# Editing an antibody Fv against a DUF3892 protein

The target is a DUF3892 domain-containing protein from Enterobacteriaceae.

Target sequence: MSTYYVYAVHYDSTHSHIEQLKVAQNGCSFIYWSRQEVVNRIYRRTDEFITAVATGNGNYERGALVIIDPVDGIYYLKTVADWTTRDNLGSLPEY

Starting Fv, numbered sequentially along each chain: VH: EVQLQQSGPELVKPGASVKMSCKASGYTFTDDYVHWVKQKPGQGLEWIGYIDPEDGSTKYNEKFKGKATLTSDKSSSTAYMELSSLTSEDSAVYYCARDYFFAYWGQGTLVTVSA VL: DIVMTQSPATLSVTPGDRVSLSCRASQSVEIWVHWYRQKSHESPRLLIKYPRLLNSGIPSRFSGSGSGSDFTLSINSVEPEDVGVYYCQNDDPDYWTFGSGTKLEIK

Predicted complex (target, then binder):
Amino acid sequence: MSTYYVYAVHYDSTHSHIEQLKVAQNGCSFIYWSRQEVVNRIYRRTDEFITAVATGNGNYERGALVIIDPVDGIYYLKTVADWTTRDNLGSLPEY
Amino acid sequence: EVQLQQSGPELVKPGASVKMSCKASGYTFTDDYVHWVKQKPGQGLEWIGYIDPEDGSTKYNEKFKGKATLTSDKSSSTAYMELSSLTSEDSAVYYCARDYFFAYWGQGTLVTVSA
Amino acid sequence: DIVMTQSPATLSVTPGDRVSLSCRASQSVEIWVHWYRQKSHESPRLLIKYPRLLNSGIPSRFSGSGSGSDFTLSINSVEPEDVGVYYCQNDDPDYWTFGSGTKLEIK
């Protein structure tokens, strides 16, 4: 199982759903994965995803574990600390 | 709305086989595994296995290898389970369930094996 | 092989009682535990996703807690409609395991 950190998210035009996530393994180049790619990797538990919390000065700390939450046939991305029914990866930057 | 509609009850003789169906609607059938669960009368839930409708791959509880065979048909959004060499121990309700959290279950198929 | 052990096996209660149902895994399963209720002659219904996330449409009288190997489902005021068998379940990528079940009944 590989660990990826989530640095930023891109929402759809209505700001209703995450469409793409900016991720990287520690010390590696960024990858831009679709929602579905991230959902599939979490679902199969081939990878884990953790939010990267900016601390200033270009540094990051380990944030929260990203989980999937199936509601009415849709998988939402959220953190274990977040009990909403919508996509919510905290205060991650948007692009 | 997500639904899993299972085939009707089966009364079968020992040694025979039975094939039941689970028709999915309200979601993209190939996005999730379909699981099968056995429940004997008055007893708990026992996981049989799953099928990935996308590529037909399966995983079985060791206890059910050789007993259960899982297949699916993308064009009809239907998953199937066949039980072979039936004995009275196979008399149970069999559920299909959509993967991850088992949030959506079929209504169950009652199989009665009677000499 | 993970075993999910539930206690008590049967719990007889009066409407309005606060109850707690226990689920213990034979080894740590972190947060990968879910809860279901099965009413007589019905398929199981998902109540709680992960240790404490209520499924859509589940009343707030239900709550869950725990992590690792010990998990609890609580009902803060039991209603007659809550009768049924409660199952915890470990969600492992290669194998799913249901708990032994707790039957909740009205005196």

The structures and outcomes described here all come from computation, not from measurement.

## Design 1: L:D91->Y

The edit L:D91->Y falls in CDR-L3 (H: and L: mark the antibody's heavy and light chains, and unprefixed residues belong to the target). The aspartate forms a salt bridge with R45 and hydrogen bonds to it through its own backbone.

If this edit goes ahead, the parent sequence is predicted to be roughly matched as a binder, so it stays in place. Tyrosine gives up the salt bridge but keeps the backbone bond, lies against R45 and adds a hydrogen bond to the backbone of Y43. The new contacts probably make up for the lost charge pair.

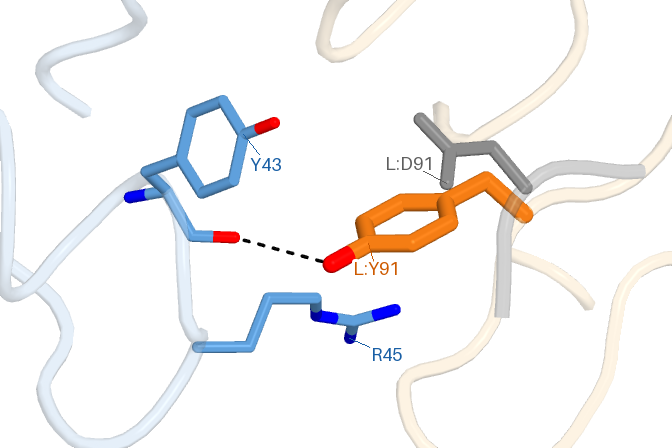
L:D91->Y beside Y43 and R45, with the old side chain in gray, the new one in orange and target residues in blue. Dashes in these pictures mark polar contacts in a single prediction; some don't hold up in repeat predictions, and the text doesn't count them.

## Design 2: H:D32->E

H:D32->E lengthens an acidic side chain in CDR-H1 by one carbon. The aspartate rests against Y75 and hydrogen bonds to it.

After the edit, the predicted affinity is higher, and this design becomes the parent sequence. Glutamate keeps the bond to Y75 while also touching Y43 and hydrogen bonding to it. The extra reach likely lets one carboxylate serve both tyrosines. Elsewhere, H:Y100 picks up R45, and L:W32 moves from R45 to L65.

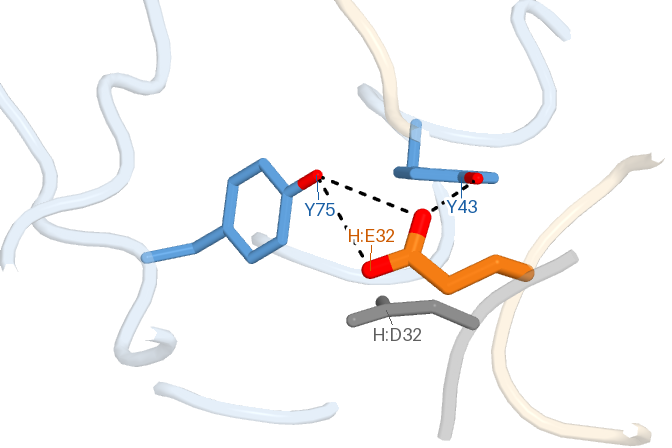
H:D32->E with target residues Y43 and Y75.

## Design 3: H:Y33->R

Next door in CDR-H1, H:Y33->R replaces a tyrosine that sits against Y43 and R44 and makes a backbone hydrogen bond to Y43.

The variant is predicted to bind less strongly than the parent sequence, and the edit is dropped. Arginine only grazes Y43, and neighboring H:E32 no longer rests against that residue. A flexible, charged chain seems a poor substitute for a flat ring on this surface.

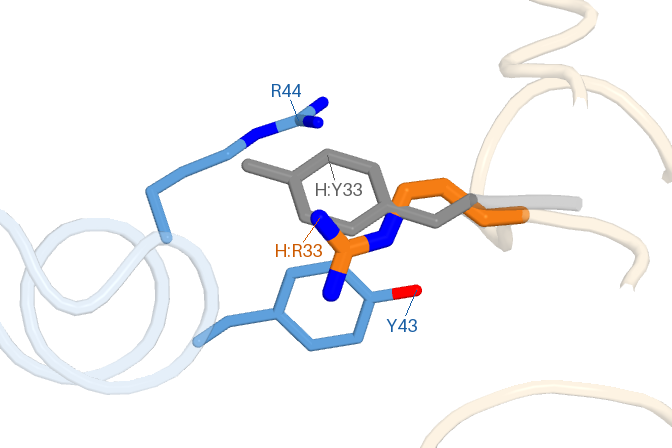
H:Y33->R with target residues Y43 and R44.

## Design 4: L:R52->K

L:R52->K exchanges one positive side chain for another in CDR-L2, where the arginine leans on W83.

With this edit, the modelled affinity is essentially preserved, and the parent sequence is unchanged. Lysine leaves W83 and just brushes V80, which suggests that the arginine's contact contributes little.

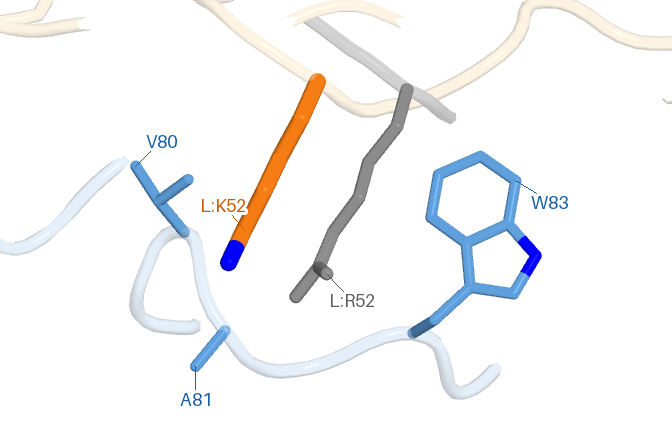
L:R52->K near target residues V80, A81 and W83.

## Design 5: L:I31->L and L:W32->Y

This design combines L:I31->L and L:W32->Y in CDR-L1. In the parent sequence, the isoleucine touches V80 and the tryptophan touches L65.

Together, the edits improve the predicted affinity, and both are carried forward. L:L31 and L:Y32 now meet L65, and the tyrosine hydrogen bonds to E48, while L:Y50 loses its contact with W83 and its bond to the backbone of I68. A better fit around the hydrophobic L65, helped by the new hydroxyl group, could explain the gain. Neither edit is tested alone, so neither can take the credit.

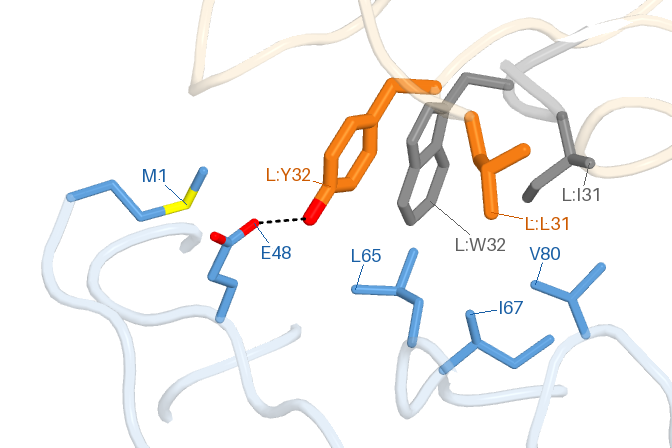
L:I31->L and L:W32->Y with target residues including E48, L65 and V80.

## Design 6: L:D91->I

L:D91->I puts a branched hydrocarbon into CDR-L3. The aspartate it replaces lies against R45, holding it with a salt bridge and a backbone hydrogen bond.

In this variant, the computed interaction is weakened, so the aspartate stays. Only the backbone bond survives, and H:Y100 loses touch with I42 and Y75. The tyrosine in design 1 also gave up the salt bridge, but it offered a ring for R45 and an extra hydrogen bond. Isoleucine offers neither, which probably accounts for the difference.

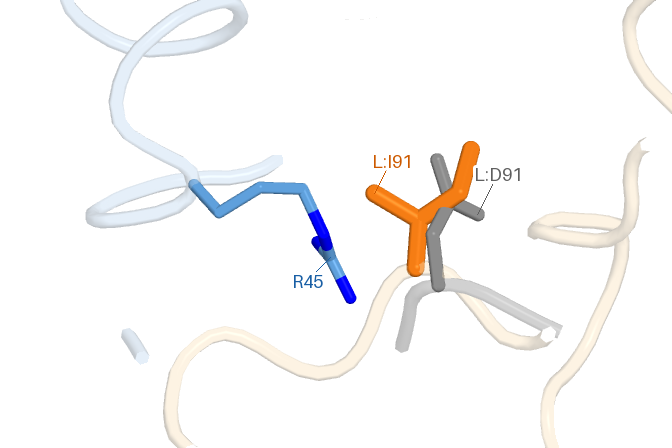
L:D91->I with target residue R45.

## Design 7: H:Y33->R and L:K49->V

Here H:Y33->R is paired with the framework edit L:K49->V. The tyrosine contacts Y43 and bonds to it through the backbone, while the lysine forms a salt bridge with D69.

If both edits go ahead, the parent sequence is predicted to remain the far better binder, and neither is kept. The Fv settles into a different position, with H:R33 against the like-charged R44 and L:V49 against P70. The D69 salt bridge is gone, as are the hydrogen bonds from H:E32 to Y43 and Y75. Repulsion and lost polar contacts may both contribute, but this design cannot separate the two edits.

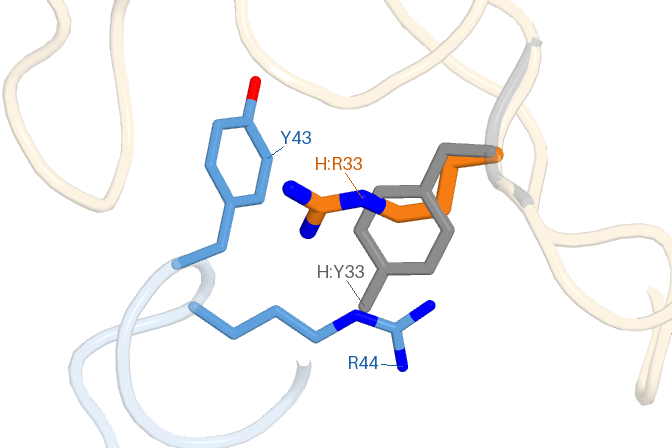
H:Y33->R with target residues Y43 and R44, the old binder overlaid on the new pose.

## Design 8: L:R52->Q

L:R52->Q removes a positive charge from CDR-L2. In the current parent sequence, this arginine only skims V80 and A81.

After the edit, the expected affinity is about the same, and the arginine is retained. Glutamine settles against W83 with no apparent benefit. The charge seems dispensable, as makes sense for a residue with no acidic partner on the target.

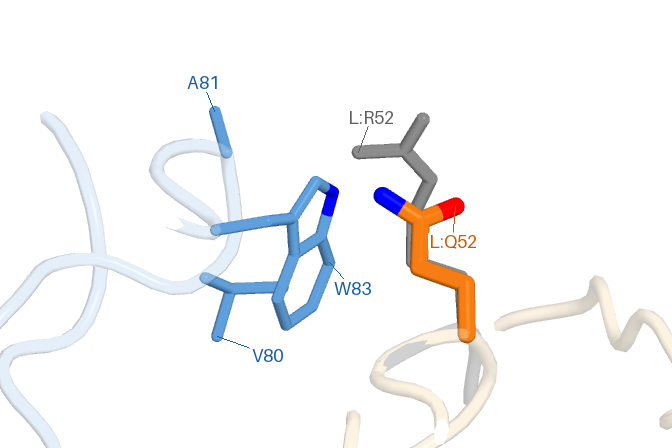
L:R52->Q near target residues V80, A81 and W83.

## Design 9: L:R52->K

L:R52->K returns, now alongside the CDR-L1 edits. The outgoing arginine has only glancing contact with V80 and A81.

The variant is predicted to bind about as strongly as the parent sequence, which stays as it is. Lysine makes a faint contact with V80, so one marginal contact apparently stands in for another.

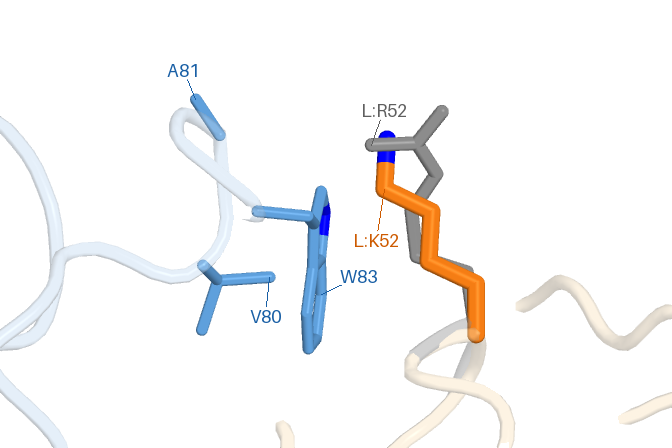
L:R52->K with target residues V80, A81 and W83.

## Design 10: H:Y33->N

H:Y33->N puts a small, neutral amide in CDR-H1. The tyrosine rests on Y43 and makes a backbone hydrogen bond to it.

With this edit, the modelled affinity falls sharply, and the tyrosine is kept. Asparagine preserves the backbone bond but no longer nestles against Y43, and a new salt bridge between L:E30 and R62 does not compensate. Since asparagine is uncharged, repulsion cannot be the whole problem at this position. Loss of the ring is the likelier common cause.

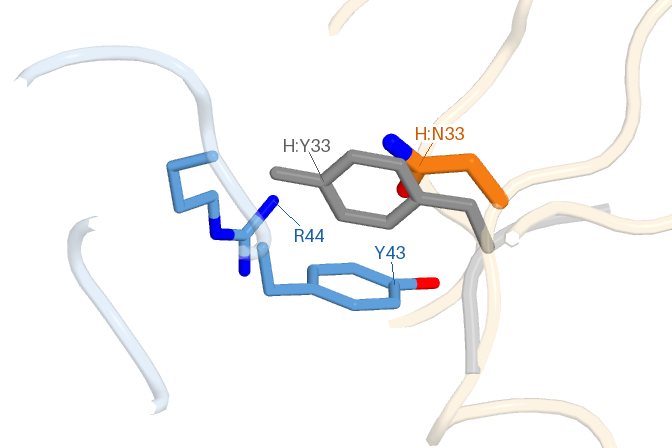
H:Y33->N with target residues Y43 and R44.

## Design 11: H:Y33->R

H:Y33->R is now made alone on the current parent sequence, again replacing the ring that lies against Y43 and whose backbone bonds to it.

The edit greatly weakens the predicted affinity and is discarded. Arginine keeps both kinds of contact with Y43, so its own contacts do not explain the drop. However, H:E32 stops resting on Y43 and H:Y100 loses I42 and R45, hinting that the tyrosine helps position the surrounding loops. This edit alone is enough for a loss like that of design 7, leaving the effect of L:K49->V unresolved.

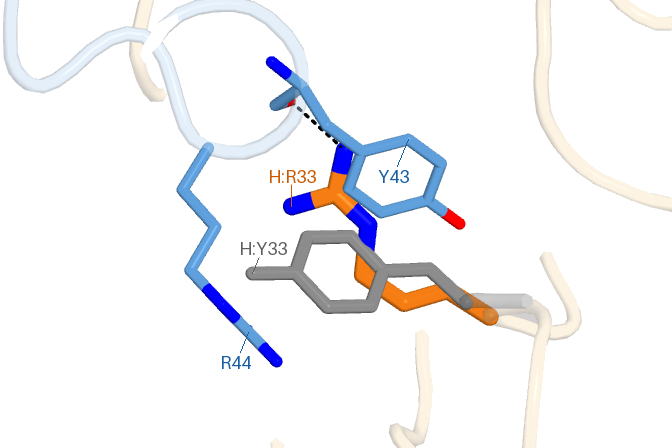
H:Y33->R beside target residues Y43 and R44.

## Design 12: H:Y100->R

H:Y100->R changes a heavily engaged residue in CDR-H3. The tyrosine touches I42, Y43, R45, I68 and Y75, with backbone hydrogen bonds to R45 and Y75.

In this variant, the computed interaction is strengthened, and it becomes the parent sequence. Arginine lies against Y43 and R45 and hydrogen bonds with Y43 through both its own backbone and the target's. Around it, H:D52 gains a salt bridge with R44, H:D99 meets Y43 and H:F101 meets Y75, while L:Y32 loses its bond to E48.

The new bonds and rearranged neighbors may outweigh the like charge of nearby R45. With so many contacts traded, though, the cause remains uncertain.

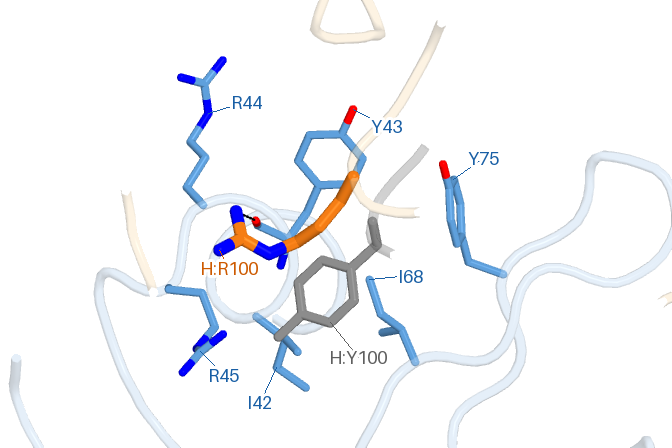
H:Y100->R with target residues I42, Y43, R44, R45, I68 and Y75.

## Design 13: L:R52->K

L:R52->K is tried on the new parent sequence, in which the CDR-L2 arginine again leans on W83.

If the edit goes ahead, the parent sequence is expected to be about equalled, so the edit is not adopted. Lysine only grazes W83. Once more, loosening this contact appears to cost little.

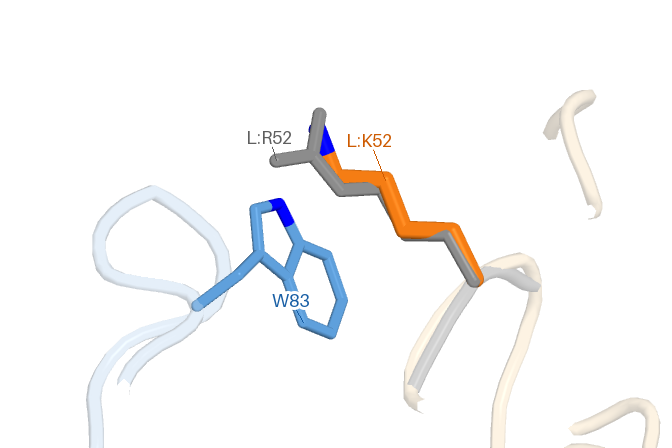
L:R52->K with target residue W83.

## Design 14: L:V33->F

L:V33->F enlarges a CDR-L1 residue that has no consistent contact with the target.

After the edit, the predicted affinity is about the same, and the valine stays. Phenylalanine does not engage the target either, so the added bulk presumably has nothing there to act on.

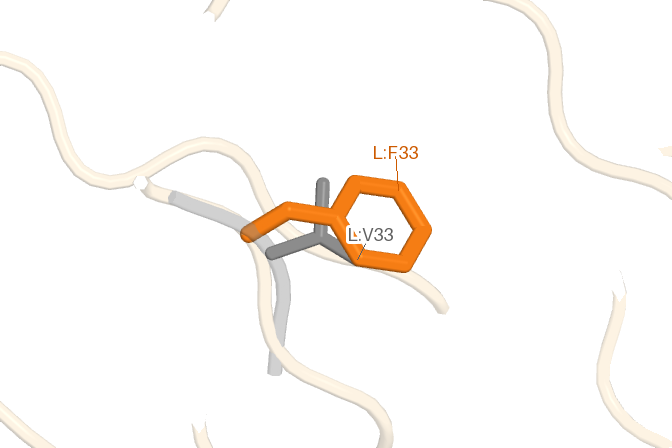
L:V33->F, with no target residue close enough to be drawn.

## Design 15: H:E32->W

H:E32->W places a large aromatic group in CDR-H1. The glutamate hydrogen bonds to Y43 and Y75 and rests against the latter.

The variant is predicted to bind far less strongly than the parent sequence, and it is set aside. Tryptophan touches Y43, G73 and Y75 but makes neither hydrogen bond. H:R100 also loses a bond to Y43, and H:F101 loses Y75. Taken with design 2, this suggests that the site rewards a well-placed hydrogen bond acceptor more than extra surface.

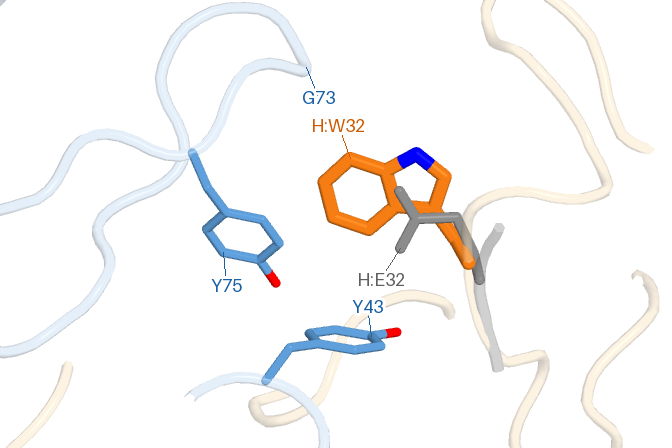
H:E32->W with target residues Y43, G73 and Y75.

## Design 16: H:Y104->N

H:Y104->N shrinks a CDR-H3 tyrosine that makes only slight contact with G73.

With this edit, the modelled affinity drops, and the tyrosine is retained. Asparagine has no lasting contact with the target, and H:E32 loses its hold on both Y43 and Y75. The tyrosine may therefore act indirectly, supporting the heavy-chain loops that grip the target.

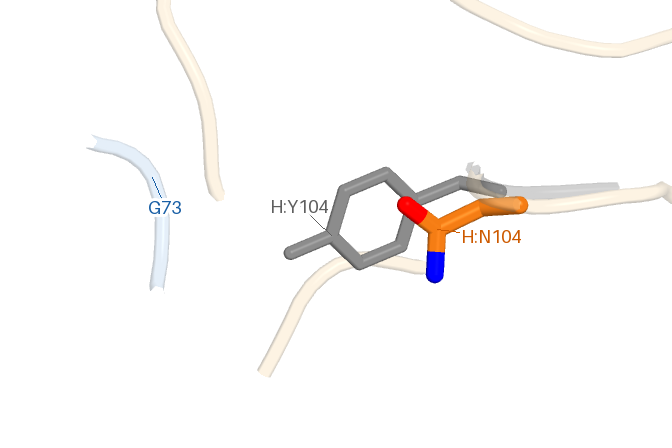
H:Y104->N near target residue G73.

## What this target wants from a binder

The best design is design 12, which carries H:D32->E, H:Y100->R, L:I31->L and L:W32->Y. It is predicted to bind far better than the starting Fv, with a confidently modelled interface.

Final sequence: VH: EVQLQQSGPELVKPGASVKMSCKASGYTFTDEYVHWVKQKPGQGLEWIGYIDPEDGSTKYNEKFKGKATLTSDKSSSTAYMELSSLTSEDSAVYYCARDRFFAYWGQGTLVTVSA VL: DIVMTQSPATLSVTPGDRVSLSCRASQSVELYVHWYRQKSHESPRLLIKYPRLLNSGIPSRFSGSGSGSDFTLSINSVEPEDVGVYYCQNDDPDYWTFGSGTKLEIK

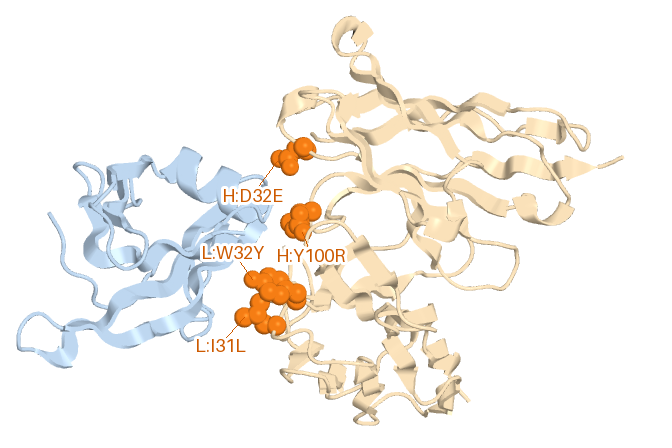
The whole final complex, with the target in pale blue, the binder in pale orange and side chains that differ from the start as orange spheres.

The predictions favor a heavy chain organized around the target's Y43 and Y75. They prefer glutamate at H:32 to hydrogen bond with both, tyrosine at H:33 to lie against Y43, and arginine at H:100 to bond with Y43. H:F101 covers I68, P70 and Y75, though it is never varied.

The modelled interface also pairs opposite charges: H:D52 with R44, L:D91 with R45 and L:K49 with D69. Only the aspartate at L:91 is tested alone, and tyrosine can stand in for it on the starting Fv. Around the hydrophobic L65 and V80, the predictions favor L:L31 and L:Y32 as a pair. L:52 accepts arginine, lysine or glutamine, and L:33 accepts valine or phenylalanine.

The predictions argue against arginine or asparagine at H:33, tryptophan at H:32 and isoleucine at L:91. They also favor keeping H:Y104, which seems to matter despite hardly meeting the target.